# Minibinder variants against a bacterial PadR-domain protein

The target was the bacterial transcription regulator PadR N-terminal domain-containing protein.

Target sequence: MSTPTIGSLELAALLAVARLGEEAYGLAIRRDLAARLGRDHSVGAIYTTLQRLEDKGLLTSHASAPLPVRGGRSRRHFTLTGAGTRALRAAQRQAVSMWAGVGLLGPEPA

Starting minibinder: MSNEVFEFEFKGEKYWILVDEDDGKFSIYDEEANLLLKPSKKELDAVIEFLRKKGVKVKRFKSQDEYLKYQ

In silico complex, binder last:
Amino acid sequence: MSTPTIGSLELAALLAVARLGEEAYGLAIRRDLAARLGRDHSVGAIYTTLQRLEDKGLLTSHASAPLPVRGGRSRRHFTLTGAGTRALRAAQRQAVSMWAGVGLLGPEPA
Amino acid sequence: MSNEVFEFEFKGEKYWILVDEDDGKFSIYDEEANLLLKPSKKELDAVIEFLRKKGVKVKRFKSQDEYLKYQ
């Protein structure tokens, strides 16, 4: 599928991973998305979305080493694949194209 | 492979269990996104049975699509 169907939350999550770099784990992604979307999603919703993106080959993940100070807990970190980066670039080009010629970008209405 | 999602609350905290398609194990997360455990299916069945014996309501969603409908 050369033009994958990516839901709005999936695209948002991909962007969050791209922004966060080495800190792209579920809680950080959740916080980043809440700030940008103006609504919060549960850890479950975030990780379910990230899993779908990994199943599509757009992300990979690894568990960080458990830390004794956190009772041996670890975090699952996500990284864009080459396909994930290409999907983001395609989505960006499509968004620019779709917004072209729309005259709504003056000063935000009071 | 089934992409089951489980959701439960235990001692005032929320938890999620998701299938990891890459290795076929499950991953259990808390609200701070800590990865607590990666049980096999057999180990997960034991965990679910233990929770239910304690009276914990464990919500099961048969797929990720089903779970996301409630989000």
């Amino acid at each position: 599928m050369s033009t994958p169907t990516i839901g709005s939350l999936e695209l948002a999550a991909l962007l969050a991973v791209a922004r966060l770099g080495e800190e792209a784990y579920g809680l950080a992604i959740r916080r980043d998305l809440a700030a940008r979307l103006g609504r919060d999603h549960s850890v479950g919703a975030i990780y379910t979305t990230l899993q779908r993106l990994e199943d599509k080959g757009l992300l990979t993940s690894h568990a960080s080493a458990p830390l004794p100070v956190r009772g041996g807990r670890s975090r699952r970190h996500f990284t864009l694949t080459g396909a994930g980066t290409r999907a983001l670039r395609a989505a960006q080009r499509q968004a620019v194209s779709m917004w072209a010629g729309v005259g709504l970008l003056g000063p935000e209405p009071a | 492979m089934s992409n089951e999602v489980f959701e439960f609350e235990f001692k005032g905290e929320k938890y999620w269990i998701l299938v990891d398609e890459d290795d076929g194990k499950f991953s259990i997360y808390d609200e701070e996104a800590n990865l607590l455990l990666k049980p096999s299916k057999k180990e997960l069945d034991a965990v679910i049975e233990f929770l239910r014996k304690k009276g914990v309501k464990v919500k099961r969603f048969k797929s990720q699509d089903e779970y996301l409908k409630y989000q």

All structures and binding effects described here were computed rather than measured, and may be mistaken.

## Y29M

Y29, on the binder's third strand, lay against target Y47 and R76 and formed a hydrogen bond to the arginine. With methionine in its place, predicted affinity was lower, and the starting design remained the parent. The variant could not be placed reliably on the target. Methionine has neither a ring nor a hydroxyl, so it probably gave up both flat packing and the hydrogen bond.

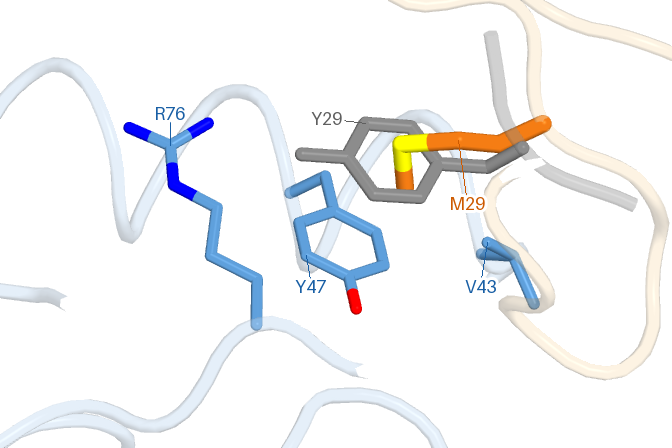
Binder Y29M beside target V43, Y47 and R76, with the old side chain gray, the new one orange and target residues blue. Dashes in these pictures mark polar contacts in a single prediction; the description keeps to bonds found in a majority of the models.

## E32Q/L68F

Binder loop residue E32 grazed target L27 and R75, while L68, on the binder's second helix, rested on target A45 and T48. The double variant ranked lower and was dropped. No dependable bound structure emerged. Phenylalanine may have crowded the helix contact, or the lost negative charge may have mattered, but the effects could not be separated.

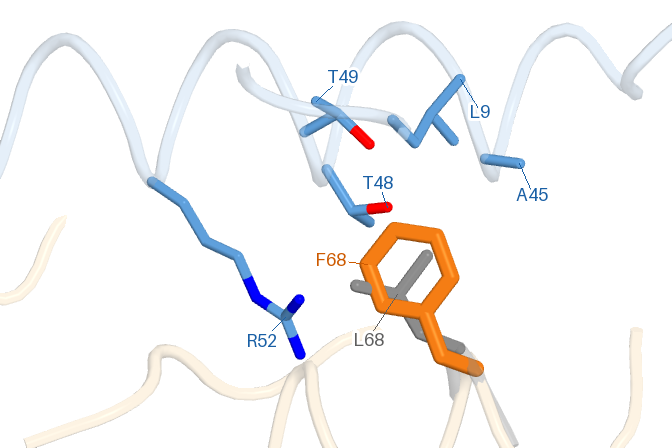
Binder L68F with target L9, A45, T48, T49 and R52.

## E21G/K38E

Both mutations fell in binder loops, where E21 pressed against the similarly charged target D55 and K38 had no consistent partner. Predicted binding was improved, and this variant became the parent.

G21 made no lasting contact, whereas E38 formed a salt bridge with target R76. Binder N3 also gained a hydrogen bond to target D55, and binder N34 lost its bond to target R70. Relief of repulsion and the new charge pair could both have helped, though this comparison could not divide the credit.

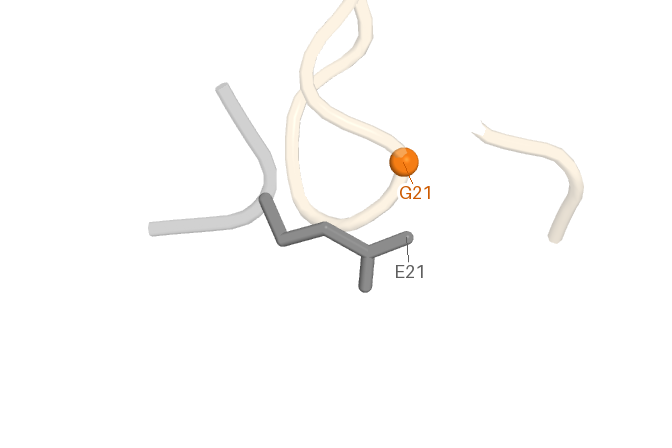
Binder E21G, with the old binder superimposed on the new pose and no target residue near enough to draw.

## Y29W

In the new parent, binder strand residue Y29 leaned on target Y47. Tryptophan came out far behind in the prediction and was discarded. There was no trustworthy pose to inspect, but aromatic character alone was evidently insufficient. The larger ring system may not have fitted the space that tyrosine occupied.

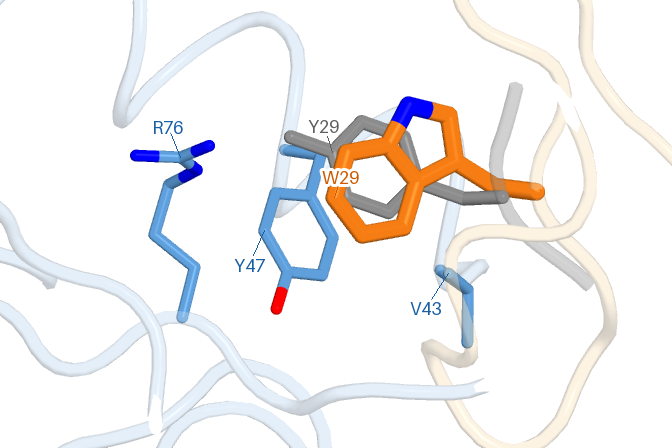
Binder Y29W with target V43, Y47 and R76.

## D23K

D23 sat in an acidic binder loop without any persistent target contact. Predicted affinity increased with lysine, and the mutation was carried forward. K23 only brushed target E54 in this model. The likely benefit was electrostatic, since reversing the charge would make the loop more compatible with target E54 and D55 even without close packing.

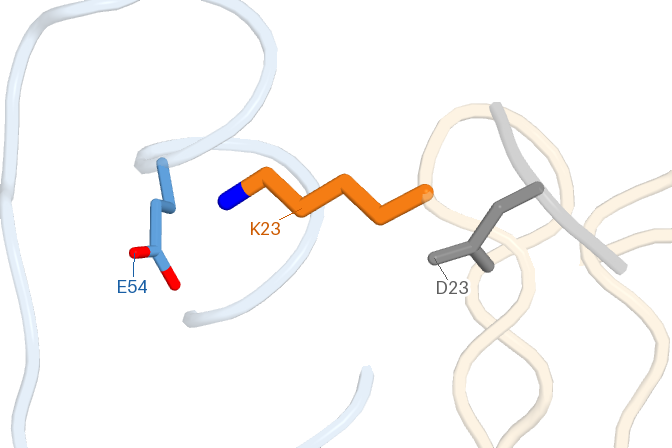
Binder D23K with target E54.

## E32D

Binder loop residue E32 now formed a salt bridge with target R73. Shortening it to aspartate left predicted binding essentially unchanged, so the parent was retained. D32 lost the bridge and made only glancing contact with target L27. That particular pairing apparently contributed little, at least while a negative charge stayed nearby.

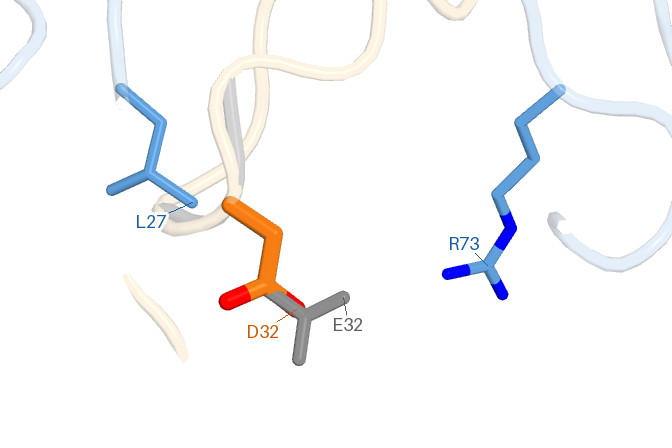
Binder E32D with target L27 and R73.

## W16F

W16, on the binder's second strand, covered target V43 and G44. The phenylalanine variant ranked lower and was not kept. F16 preserved those contacts and also reached target Y47. However, binder A33 lost contact with target V43, and binder Y67 lost its hydrogen bond to target S42 and its packing against A45. The larger tryptophan may have helped seat these other parts of the interface.

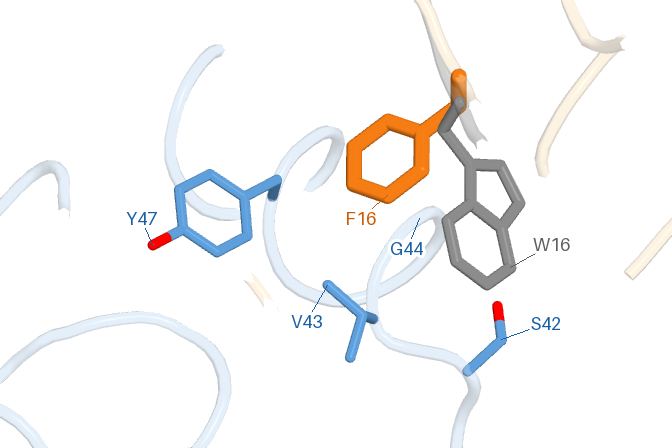
Binder W16F with target S42, V43, G44 and Y47.

## E38K

This mutation restored the original lysine at binder loop position 38, where glutamate had paired with target R76. Predicted affinity decreased, and E38 stayed. K38 found no stable partner, and binder L35 stopped packing against target S74, although binder Y67 gained a hydrogen bond to the target A45 backbone. The reversal isolated position 38 and supported a contribution from its negative charge, probably through the salt bridge.

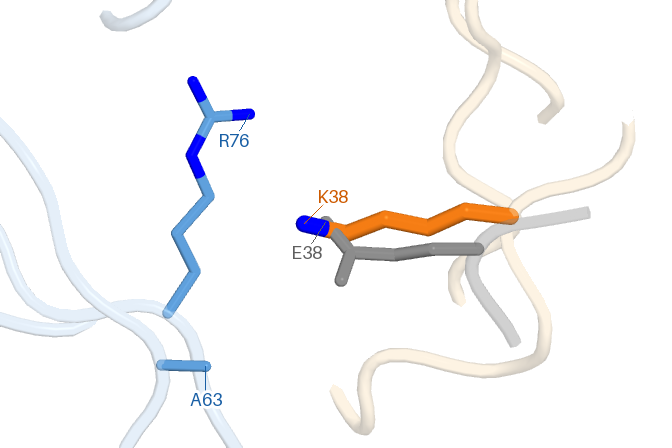
Binder E38K with target A63 and R76.

## D30P

D30, on the binder's third strand, had only marginal contact with target V43. Proline reduced predicted binding and was rejected. Its own contact was similarly faint, but binder Y29 lost its hydrogen bond to target R76. Binder A33 also lost packing against target G26 and Y47, despite gaining a backbone hydrogen bond to Y47. Proline restricts the backbone and lacks an amide hydrogen, so it plausibly distorted the segment carrying these residues.

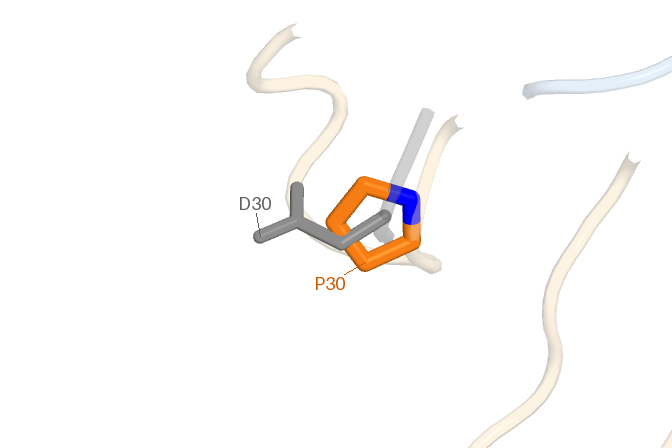
Binder D30P, with no target residue near enough to draw.

## E31Q

Binder loop residue E31 skimmed target L27, R30 and V43. Glutamine ranked about level with the parent and was not adopted. Q31 made a backbone hydrogen bond to target R30, but neither that bond nor removal of the charge brought an evident net advantage.

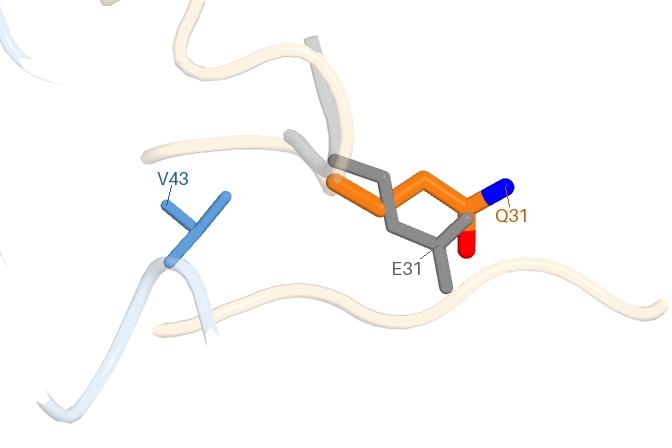
Binder E31Q with target V43.

## Y29L

In this parent, binder Y29 extended from its strand to pack against target Y47 and hydrogen-bond with R76. Predicted affinity was lower with leucine, so tyrosine was kept.

L29 contacted target V43 and Y47 but could not supply the hydrogen bond. Binder L36 gained packing against target R73, while binder E32 lost its bridge to that arginine and binder L35 its packing against target S74. Together with the methionine and tryptophan results, this suggested a need for tyrosine's particular shape and polar tip.

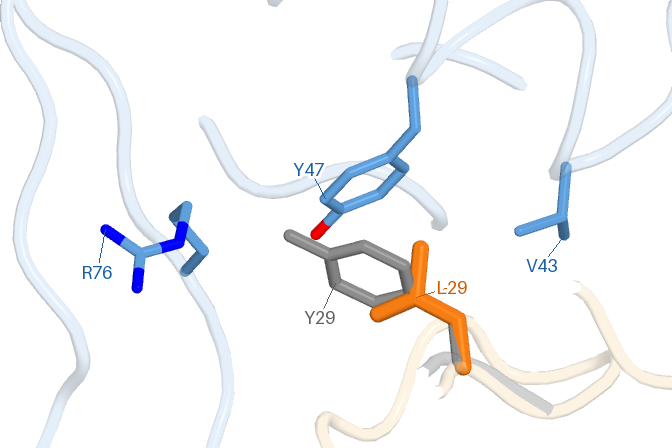
Binder Y29L with target V43, Y47 and R76.

## L18A

L18, on the binder's second strand, sat against target Y47. Trimming it to alanine sharply decreased predicted affinity, and the parent stood. The prediction gave no reliable binding arrangement. A methyl group probably could not span the distance to the target's ring, leaving a gap in the hydrophobic contact.

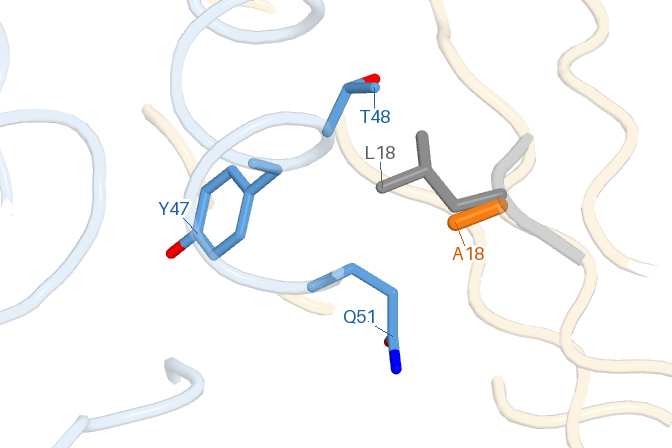
Binder L18A with target Y47, T48 and Q51.

## D30E/E38K

Binder strand residue D30 lightly touched target V43, and binder loop residue E38 bridged to target R76. The variant came out behind in the prediction, and neither mutation was retained.

E30 grazed target V43 and R73, while K38 had no regular partner. Binder E32 lost its bridge to target R73, and binder A33 its packing against target G26, although binder D22 was no longer close to the acidic target D55. Because E38K had already ranked lower alone, it could explain the result, leaving the effect of D30E unresolved.

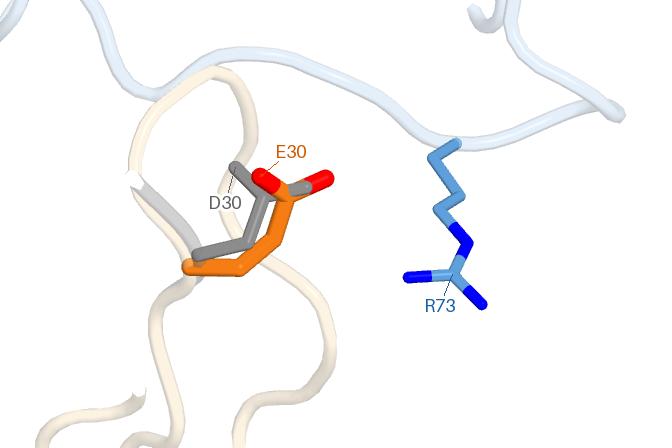
Binder D30E with target R73.

## V5S

V5, on the binder's first strand, made only slight contact with target T48. Predicted binding was reduced with serine, and valine remained.

The binder shifted, bringing S5 against target G44. Binder N3 packed and hydrogen-bonded with target Q51, which lost its backbone hydrogen bond with binder V19. Binder D30 replaced E32 as the partner of target R73, and binder D22 moved away from target D55. Valine favors strands and may have supported the binder's orientation despite its small direct contact.

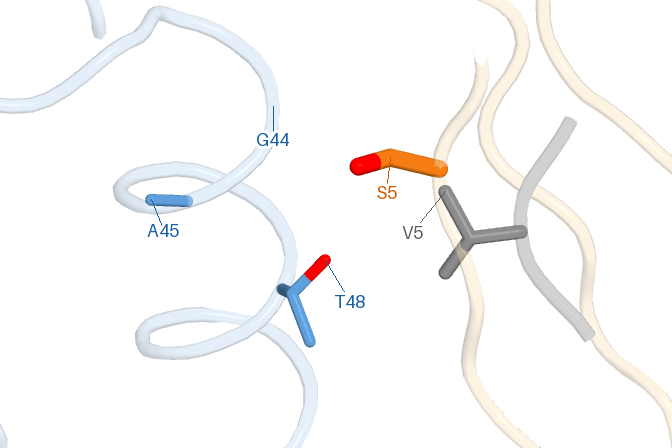
Binder V5S with target G44, A45 and T48.

## E31N

Asparagine replaced binder E31, the loop residue lying loosely beside target L27, R30 and V43. This variant ranked higher and became the parent. N31 still only grazed target R30 and V43, so the contacts did not explain the gain. Since the equally neutral glutamine had made no clear difference, asparagine's shorter side chain or its suitability for turns seemed likelier causes than charge removal alone.

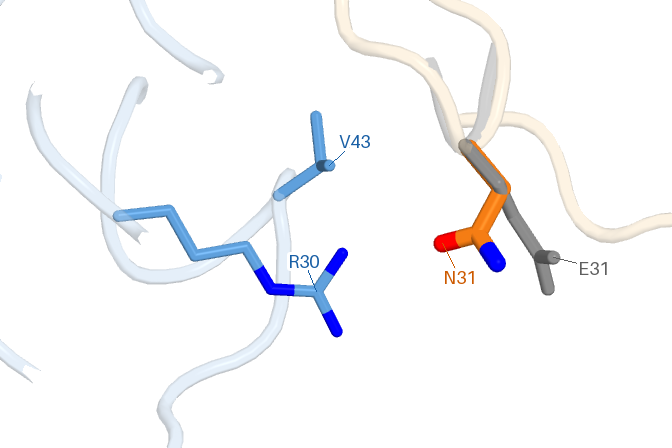
Binder E31N with target R30 and V43.

## A33F

A33, on the binder's fourth strand, contacted target G26, L27, V43 and Y47, with a backbone hydrogen bond to Y47. Predicted affinity was much lower with phenylalanine, and alanine was kept.

F33 retained those interactions and added target R30 and I46, while binder L18 reached target Q51. However, binder Y67 lost its hydrogen bond to target S42 and its packing against A45. The bulky ring may have acted as a wedge, adding local contact while disturbing the fit of the binder's second helix.

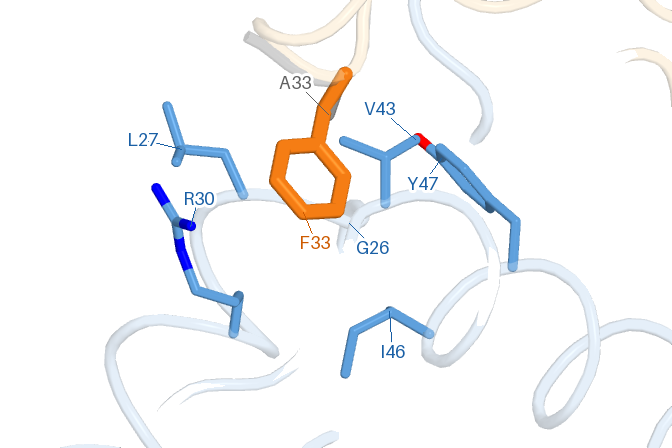
Binder A33F with target G26, L27, R30, V43, I46 and Y47.

## E21G/D23K/E31N/K38E

The best design combined E21G/D23K/E31N/K38E. It ranked far higher than the start, and its interface was predicted with confidence.

Final sequence: MSNEVFEFEFKGEKYWILVDGDKGKFSIYDNEANLLLEPSKKELDAVIEFLRKKGVKVKRFKSQDEYLKYQ

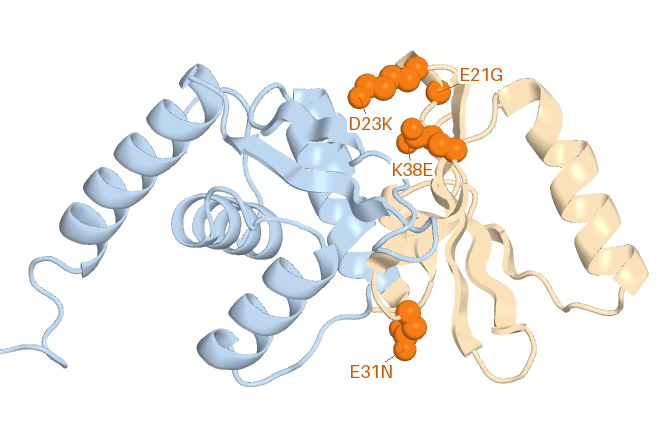
The final complex, with the target pale blue, the binder pale orange and side chains that differ from the start as orange spheres.

The predictions favored closely fitted packing around target V43, G44, Y47 and T48. On the binder, that meant a large aromatic at W16, a full-sized aliphatic side chain at L18, tyrosine at position 29 and a small residue at A33. Binder Q64, Y67, L68 and Q71 extended the contact along the same target helix, binder D65 paired with target R52, and binder L35 made a backbone hydrogen bond with target S74. None of these latter positions was mutated alone, so their preferences remained uncertain.

Around that center, the predictions favored complementary charges: an acid at binder position 38 for target R76, and a less acidic binder loop at positions 21 to 23 facing target E54 and D55. Binder K23 formed a salt bridge with target E54 in the final model, while the contribution of G21 was never isolated. Among lightly contacting binder positions, asparagine was preferred at 31 and valine at 5, and either acid served at 32.

The binder changes most strongly disfavored were enlarging A33, shrinking L18 and placing tryptophan at 29. The predictions also argued against aliphatic residues at 29, phenylalanine at 16, proline at 30 and lysine at 38. Overall, they favored matching side-chain size and charge to the target over simply adding contacts.